Client: My target is the transcriptional regulatory protein ZraR from the Burkholderia cepacia complex, or possibly one domain of it. The site of interest spans helices, a strand and neighboring loops in the latter part of the chain.

The target sequence is: MRSLGGEAREFASGPAFLASDVVSRTGCLICDLQMPEMDGLEVLAEMEARSLHIPTLLVTAFVSARASERVRASTALCLLEKPIDAQELEGWLARALGYG

The starting binder, an antibody Fv, is: VH: QVQLVQSGAEVKKPGASVKVSCKASGYTFTHYFIVWVRQAPGQGLEWMGDLRIRNGAAFYSENFKGRVTMTRDTSTSTVYMELSSLRSEDTAVYYCARSDQIGQAFDHWGQGTLVTVSS VL: DIQMTQSPSSLSASVGDRVTITCQASQDISSSLSWYQQKPGKAPKLLIYYADRLEDGVPSRFSGSGSGQDYTLTISSLQPEDFATYYCLQSYGYLFTFGQGTKLEIK

Modelled complex:
Amino acid sequence: MRSLGGEAREFASGPAFLASDVVSRTGCLICDLQMPEMDGLEVLAEMEARSLHIPTLLVTAFVSARASERVRASTALCLLEKPIDAQELEGWLARALGYG
Amino acid sequence: QVQLVQSGAEVKKPGASVKVSCKASGYTFTHYFIVWVRQAPGQGLEWMGDLRIRNGAAFYSENFKGRVTMTRDTSTSTVYMELSSLRSEDTAVYYCARSDQIGQAFDHWGQGTLVTVSS
Amino acid sequence: DIQMTQSPSSLSASVGDRVTITCQASQDISSSLSWYQQKPGKAPKLLIYYADRLEDGVPSRFSGSGSGQDYTLTISSLQPEDFATYYCLQSYGYLFTFGQGTKLEIK
Repeated sequence: MRSLGGEAREFASGPAFLASDVVSRTGCLICDLQMPEMDGLEVLAEMEARSLHIPTLLVTAFVSARASERVRASTALCLLEKPIDAQELEGWLARALGYG
Repeated sequence: QVQLVQSGAEVKKPGASVKVSCKASGYTFTHYFIVWVRQAPGQGLEWMGDLRIRNGAAFYSENFKGRVTMTRDTSTSTVYMELSSLRSEDTAVYYCARSDQIGQAFDHWGQGTLVTVSS
Repeated sequence: DIQMTQSPSSLSASVGDRVTITCQASQDISSSLSWYQQKPGKAPKLLIYYADRLEDGVPSRFSGSGSGQDYTLTISSLQPEDFATYYCLQSYGYLFTFGQGTKLEIK
């Protein structure tokens, strides 16, 4: 799980990110869909409950029709299959946010 | 049941603009991207750009940046592609397609709109 | 930009033949590749996504394979209706890029 807002920060879990001092200044969140304590969709729901509208990319080990359906119904920008490099992330961010 | 129905053929002069529409039905419109792809006579497929329907964000191919604008109207489930400063090499069939950005594929296509640019 | 090179540009084959069409990317695209069939005067039709996953409703004689930079579409037993132009599409980078197409003609 990685927060982007001018520098990259890594977090071991959704609760660690949500409790951190960087939440209010995060410009983009990259988050695993499946995590032990709090999955990526639960992180999104908690951010919405706090009125935080952080652009979020979800990532997973395997993109399935079921995972895709769940993500399409959420506010997540997209769901990407790991491994993902910086170029792929930048491409999806550009599409999802409409740089221009 | 998914359908993308495009507006009819257009004939334009060099320097004009064209606006092609693509009306979507049979699915939740805001959950997908719409992409635009063109095909000049006897040539291959060329991606022009895409539009995220949920927020209206557009991303354009560098070959068309500055000349193309993609917009949507969620109340009518319709996407528009406008190409300005037309040239004879812009003569092509223009397709809209639904992008499953998660599957990264164009799974449903409109019927195509022929735009002819001639003096 | 990621360049996609299809081979061959055209081929002739007989009904029943096994046909292979390849796409080579200029860099590793991590299986972010799809295949399309286009018949004259018609819109393209999705066949394969994520390199090897068959789209619903597409006959099982179509299959995709490959990884990294090299990808293949196979038709295991060519039918008369498979007469078309085939395109690959990379969806990995900043730009979506089609291969230049492969025209499949029946002898």

Consultant: Every structure and every effect on binding that we discuss is computed, not measured. H: and L: mark the binder's heavy and light chains, and residues without a prefix belong to the target. Numbering runs sequentially along each chain and follows no antibody scheme. Each variant is compared with the parent sequence, meaning the best design so far.

Client: What does L:G93Q do in CDR-L3?

Consultant: The starting design has no reliable placement on the target, so the glycine has no contacts to assign. The variant is predicted to bind worse. Its placement is also uncertain, which leaves the result without a structural explanation.

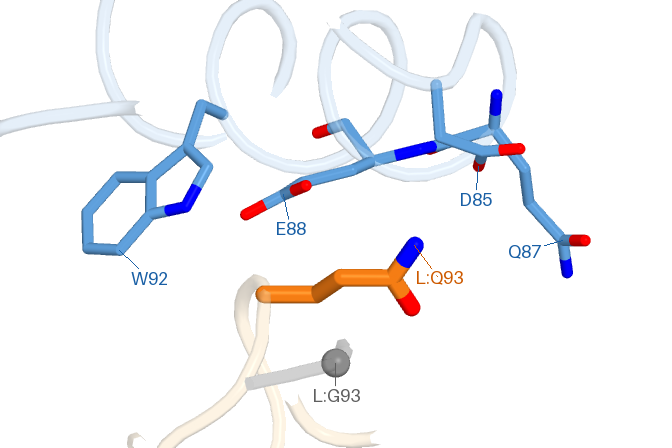
L:G93Q near D85, Q87, E88 and W92, with the old binder overlaid on the new pose, the old side chain gray, the new one orange and target residues blue. These views use one predicted model apiece and draw its polar contacts as dashes; the discussion ignores those that don't recur across predictions.

Client: And H:R52Y, in CDR-H2?

Consultant: The arginine's partners are likewise unknown. Computed binding goes down with tyrosine. There is still no trustworthy pose from which to read a reason, and the starting design remains the parent sequence.

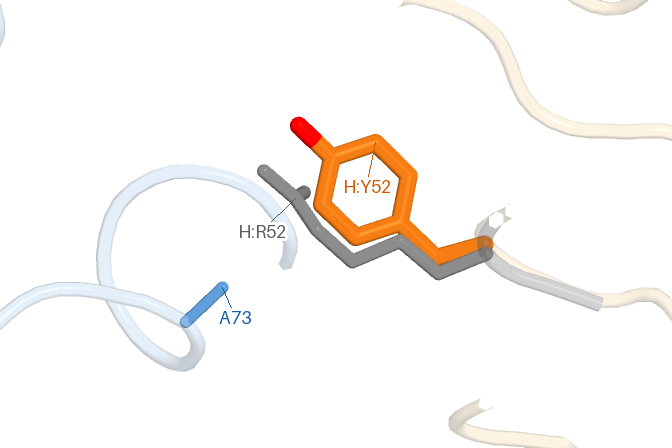
H:R52Y beside target A73, with the old binder overlaid on the new pose.

Client: What about L:R53L in CDR-L2 together with L:Y94T in CDR-L3?

Consultant: Neither original residue has a defined contact. The modelled interaction gets much stronger, and this pair is carried forward as the parent sequence. The antibody now takes a definite position, with L:L53 against S64 and the backbone of L:T94 hydrogen bonding to R95. Shedding a long charged side chain and a bulky ring may let the light chain approach more closely, but neither substitution can be credited alone.

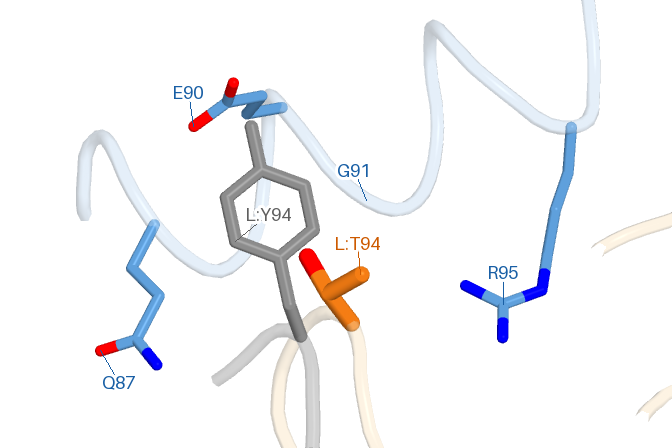
L:Y94T with target Q87, E90, G91 and R95.

Client: Suppose H:A57M is combined with H:I102Y.

Consultant: H:A57 in CDR-H2 touches G98, while H:I102 in CDR-H3 nestles against S68, V71 and L79. This pair is strongly disfavored by the calculation. The complex no longer has a dependable arrangement. Both substitutions add bulk at existing contacts, so crowding is plausible at either position.

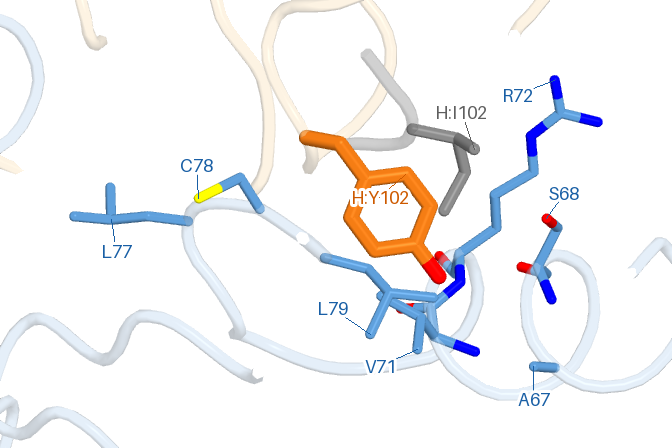
H:I102Y overlaid on the parent's pose, near S68, V71, R72 and L79.

Client: How does H:D50Q with H:Q101D fare?

Consultant: H:D50 in CDR-H2 forms a salt bridge with R95. H:Q101 in CDR-H3 hydrogen bonds to the backbone of S74, lies against L77 and C78, and pairs backbone to backbone with L79. Computed binding goes down sharply, and no clear pose survives. One substitution removes the charge facing R95, and the other puts a shorter, charged group in place of an amide that can donate hydrogen bonds. Either could be responsible.

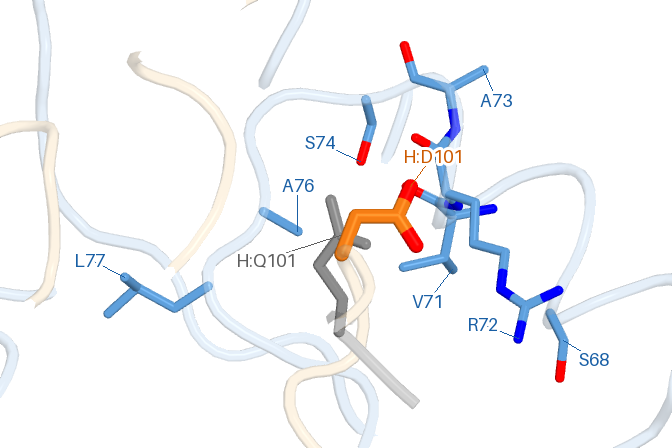
H:Q101D overlaid on the parent's pose, among V71, R72, S74 and L77.

Client: What happens with L:Y92H in CDR-L3?

Consultant: The tyrosine hydrogen bonds to D85 and rests against Q87 and E88. Predicted binding is about the same, so the parent sequence keeps tyrosine. Histidine preserves those contacts and also packs against D85, while L:S32 gains a hydrogen bond to E88. Either polar ring seems to suit this acidic patch.

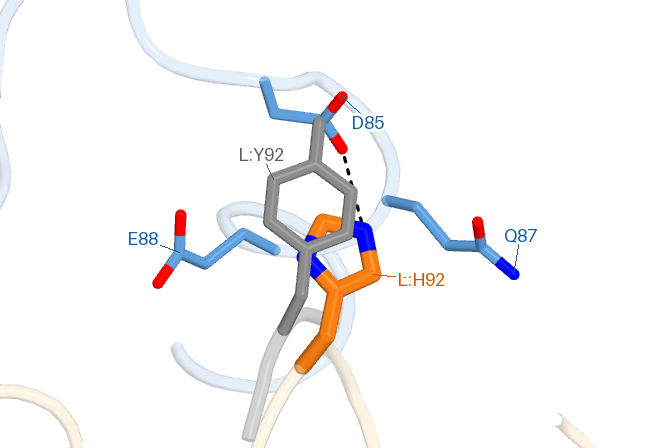
L:Y92H with target D85, Q87 and E88.

Client: And H:D50I on its own?

Consultant: This replaces the aspartate paired with R95. The variant is predicted to bind far worse, and its position on the target becomes uncertain. Isoleucine offers arginine neither a countercharge nor a hydrogen bond. Since this is a single substitution, it points to the salt bridge as important, which also fits the earlier variant containing H:D50Q.

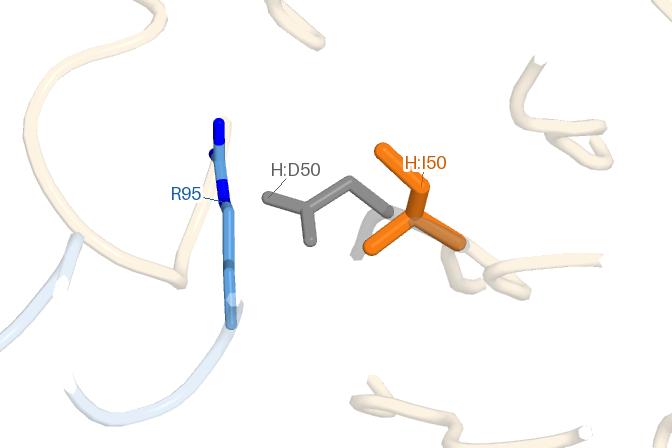
H:D50I with target R95.

Client: What does H:F33M do in CDR-H1?

Consultant: The phenylalanine sits against L77, W92 and R95. With methionine, the modelled interaction gets much weaker and lacks a settled geometry. Hydrophobicity alone appears insufficient here. A flat, rigid ring probably fits among these side chains in a way that a flexible chain cannot.

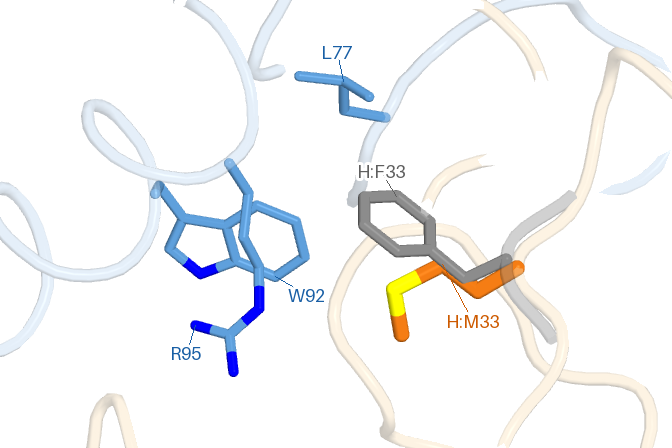
H:F33M overlaid on the parent's pose, beside L77, W92 and R95.

Client: In the same loop, what about H:H31S?

Consultant: The histidine contacts T75. Serine is predicted to diminish binding greatly, leaving no reliable pose. The small side chain may fail to reach T75, although such a modest contact does not fully explain so large an effect.

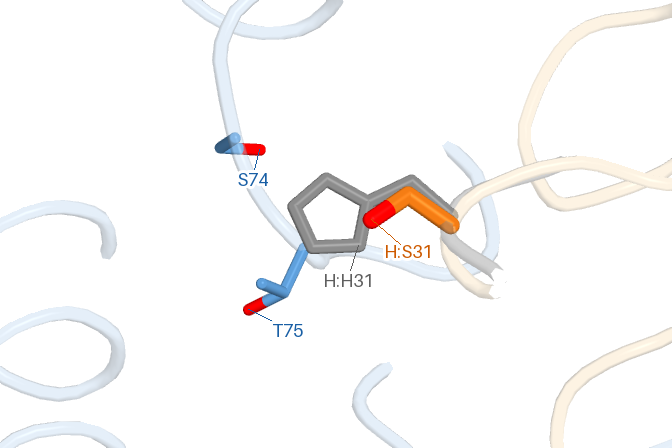
H:H31S overlaid on the parent's pose, next to S74 and T75.

Client: How do L:G93D and L:F96P behave together in CDR-L3?

Consultant: The glycine only grazes Q87, E88, G91 and R95, and the phenylalanine leans on R95. The combination is disfavored by the calculation. L:D93 just brushes Q87 and R95, L:P96 makes no lasting contact, and H:F59 loses its contact with A94. An acid near E88, a backbone constrained by proline or the missing ring could each contribute, and this variant cannot separate them.

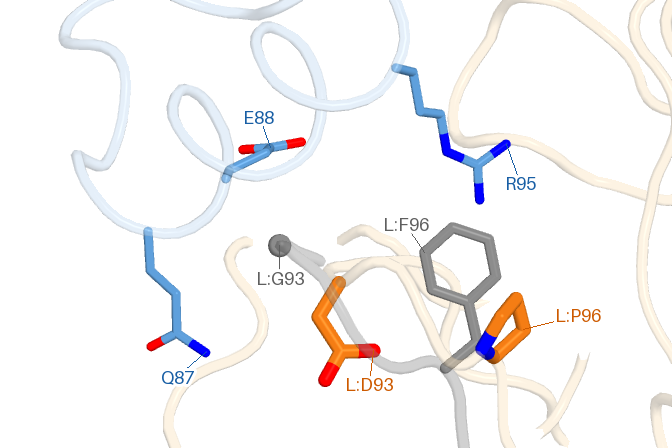
L:G93D and L:F96P with target Q87, E88 and R95.

Client: What is the prediction for H:Q101F?

Consultant: The glutamine lies along L77 and C78, with hydrogen bonds to the backbones of S74 and L79. Computed binding goes down steeply, and the antibody cannot be placed with confidence. Phenylalanine has no side-chain group to bond with the S74 backbone, and its ring may be too large for the space beside the strand.

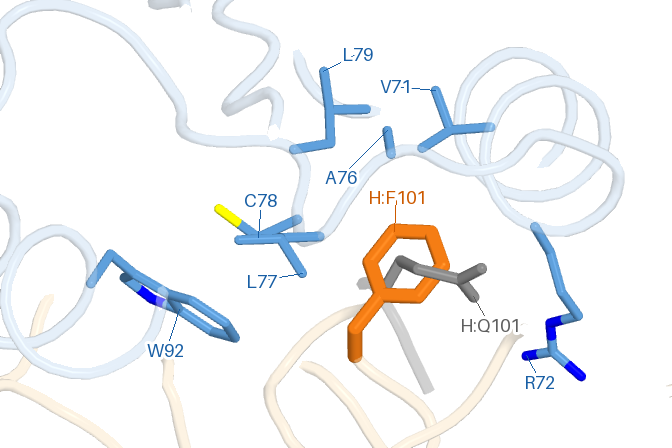
H:Q101F among target V71, R72, L77, C78 and L79.

Client: And H:I102E paired with L:T94W?

Consultant: The isoleucine covers S68, V71 and L79, and the threonine's backbone bonds to R95. This variant is predicted to bind much worse. No convincing pose remains. Glutamate would bring charge onto a largely nonpolar patch, while tryptophan restores bulk where the starting design has tyrosine. Both are reasonable suspects, but neither is isolated.

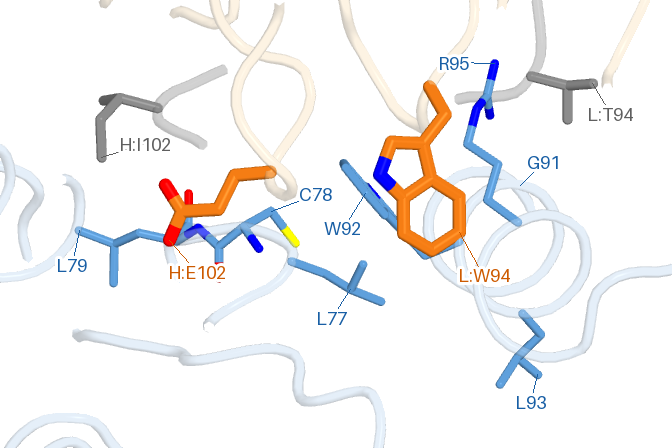
L:T94W and H:I102E overlaid on the parent's pose, with L77, L79, G91, W92 and R95.

Client: What about H:D100I in CDR-H3?

Consultant: That aspartate forms a salt bridge with R72. The substitution is predicted to boost binding, and it joins the parent sequence. Isoleucine packs against R72, as H:Q101 now does too, and H:D107 takes over the salt bridge. On the other side of the balance, the positive H:R98 comes close to R72, and packing is lost between H:F59 and A94 and between L:Y49 and R72. The likely gain is that R72 receives nonpolar cover while still having an acidic partner.

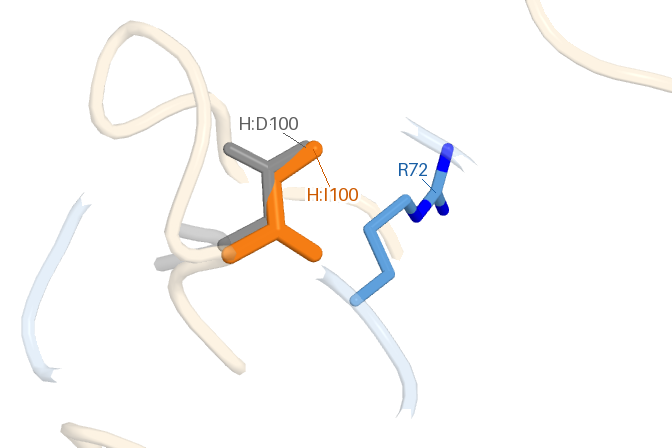
H:D100I with target R72.

Client: Further along that loop, what does H:Q104F do?

Consultant: The glutamine touches W92. The modelled interaction gets stronger with phenylalanine, so this variant becomes the parent sequence. The ring contacts both W92 and R95. Nearby, H:D50 gains packing against R95, H:R52 shifts from L77 to A96, and H:N55 hydrogen bonds to the A96 backbone, while H:F33 loses W92 and L:T94 loses G91. An aromatic face probably suits the neighboring tryptophan and arginine better than an amide does.

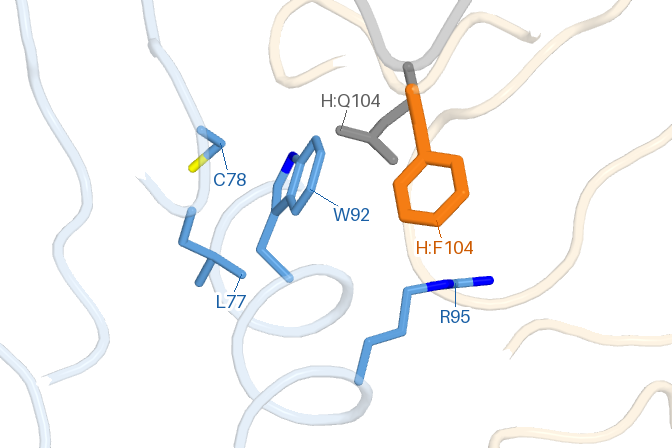
H:Q104F with target L77, C78, W92 and R95.

Client: How does H:Q101L compare with that parent sequence?

Consultant: Here the glutamine hydrogen bonds to the backbones of V71 and S74, touches V71, R72, L77 and C78, and keeps its main-chain pairing with L79. The leucine variant is predicted to bind worse. It retains the L79 pairing and contacts V71, A76 and C78, but the side-chain hydrogen bonds disappear, and H:I102 loses touch with R72. Together with the aspartate and phenylalanine variants, this suggests that the position needs glutamine's reach and its hydrogen-bonding amide.

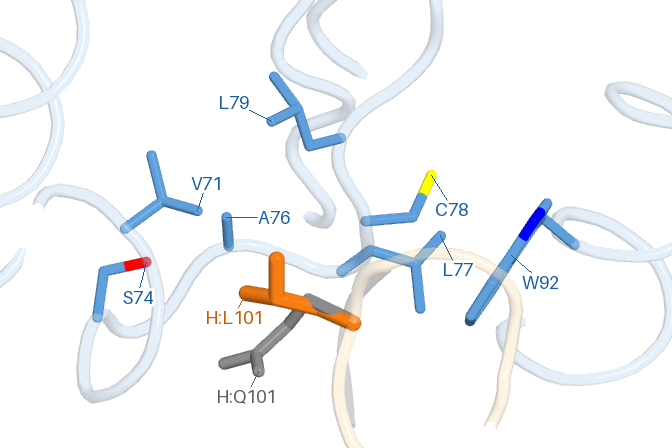
H:Q101L among target V71, S74, A76, C78 and L79.

Client: What if H:I53P in CDR-H2 is combined with L:F96A?

Consultant: H:I53 has no persistent target contact, and L:F96 rests on R95. Computed binding is essentially unchanged, and the pair is not kept. Neither new residue holds a contact. H:F33 regains W92, H:A57 meets G98, H:R52 trades A96 for L77, and H:D50 loses its packing against R95. Unless the substitutions offset each other, the L:F96 ring seems dispensable, so the earlier loss with L:G93D and L:F96P may owe more to the aspartate or the proline.

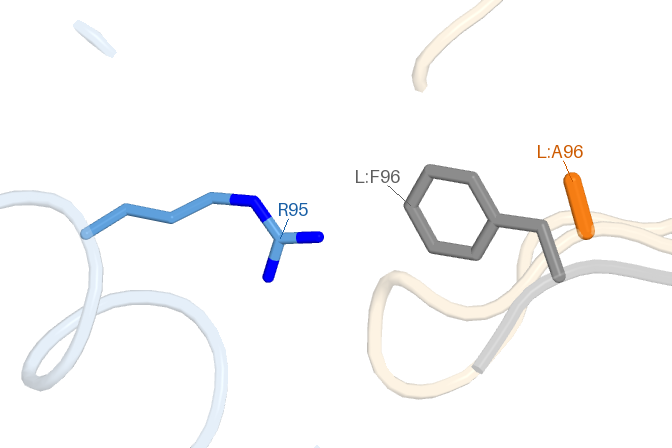
L:F96A with target R95.

Client: What does L:Y92H do in the current parent sequence?

Consultant: The tyrosine now hydrogen bonds to D85 and Q87 and lies against both, as well as E88. Once again the modelled interaction holds about level, and tyrosine stays. Histidine reproduces those contacts, and L:S30 adds a hydrogen bond to D85. Seeing this in both backgrounds supports the idea that the rings are interchangeable here.

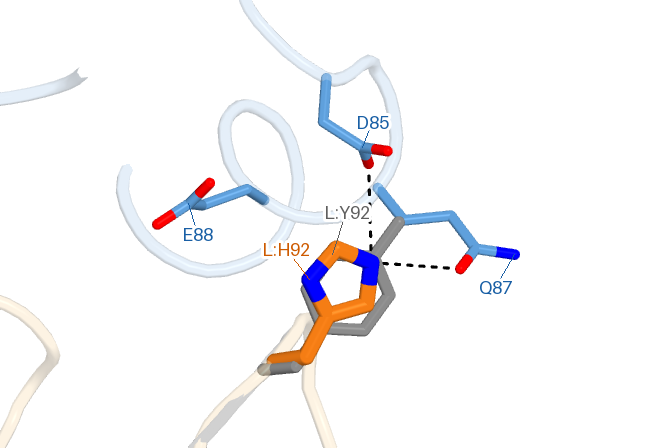
L:Y92H beside target D85, Q87 and E88.

Client: And H:R52V?

Consultant: The arginine touches A96 and hydrogen bonds to its backbone. The calculation has no real preference, so the parent sequence stands. Valine contacts R95, H:N55 moves its hydrogen bond from the backbone of A96 to that of R95, H:R54 shifts from target H53 to P55, and H:F33 picks up W92. The loop seems able to rearrange and make up for the arginine. The earlier loss with tyrosine arises in a design without a clear pose, so tolerance of valine need not extend to other residues.

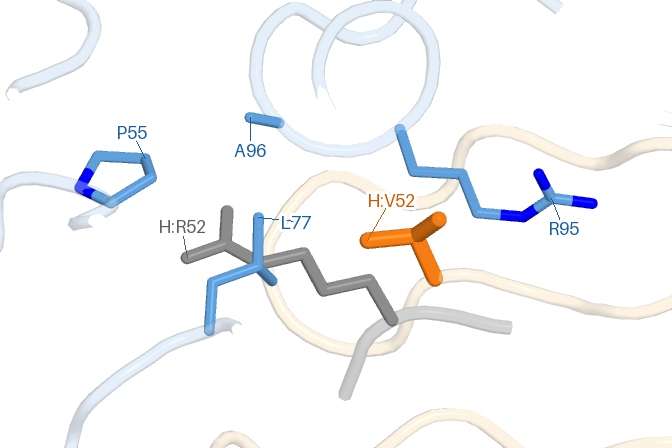
H:R52V with target P55, L77, R95 and A96.

Client: Which design comes out best overall?

Consultant: The one carrying L:R53L, L:Y94T, H:D100I and H:Q104F. It is predicted to bind far better than the starting design, and its interface is modelled with confidence.

Its sequence is: VH: QVQLVQSGAEVKKPGASVKVSCKASGYTFTHYFIVWVRQAPGQGLEWMGDLRIRNGAAFYSENFKGRVTMTRDTSTSTVYMELSSLRSEDTAVYYCARSIQIGFAFDHWGQGTLVTVSS VL: DIQMTQSPSSLSASVGDRVTITCQASQDISSSLSWYQQKPGKAPKLLIYYADLLEDGVPSRFSGSGSGQDYTLTISSLQPEDFATYYCLQSYGTLFTFGQGTKLEIK

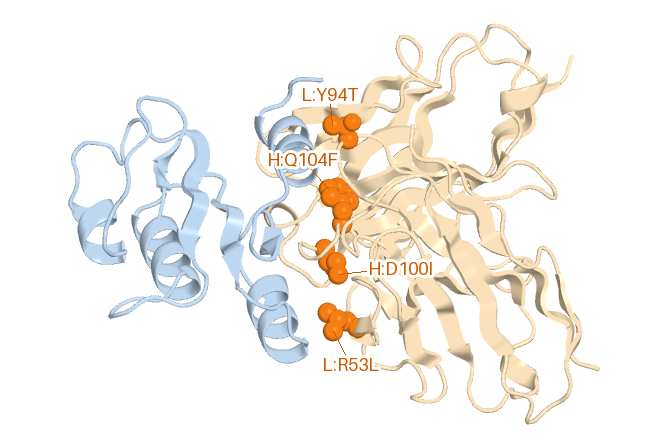
The whole final complex, with the target pale blue, the binder pale orange and side chains that differ from the start shown as orange spheres.

Client: So what does this target want from a binder?

Consultant: Around W92 and R95, the predictions favor an acid with aromatic neighbors: aspartate at H:50 for the salt bridge, and phenylalanines at H:33 and H:104. Along the stretch from V71 to L79, they favor glutamine at H:101 to bond with the target's backbone, and histidine over serine at H:31. At R72, they prefer isoleucine at H:100, with H:D107 and L:E55 supplying the countercharge. Isoleucine at H:102, leucine at L:53 and threonine at L:94 also belong to the favored design, though the evidence for each comes from paired substitutions.

There is more freedom at L:92, where tyrosine or histidine serves the patch around D85, at H:52, which accepts valine, and probably at L:96. The predictions argue against removing the charge at H:50, giving up the ring at H:33 or replacing the amide at H:101, and, less certainly, against bulk or charge at H:102 and a large aromatic residue at L:94.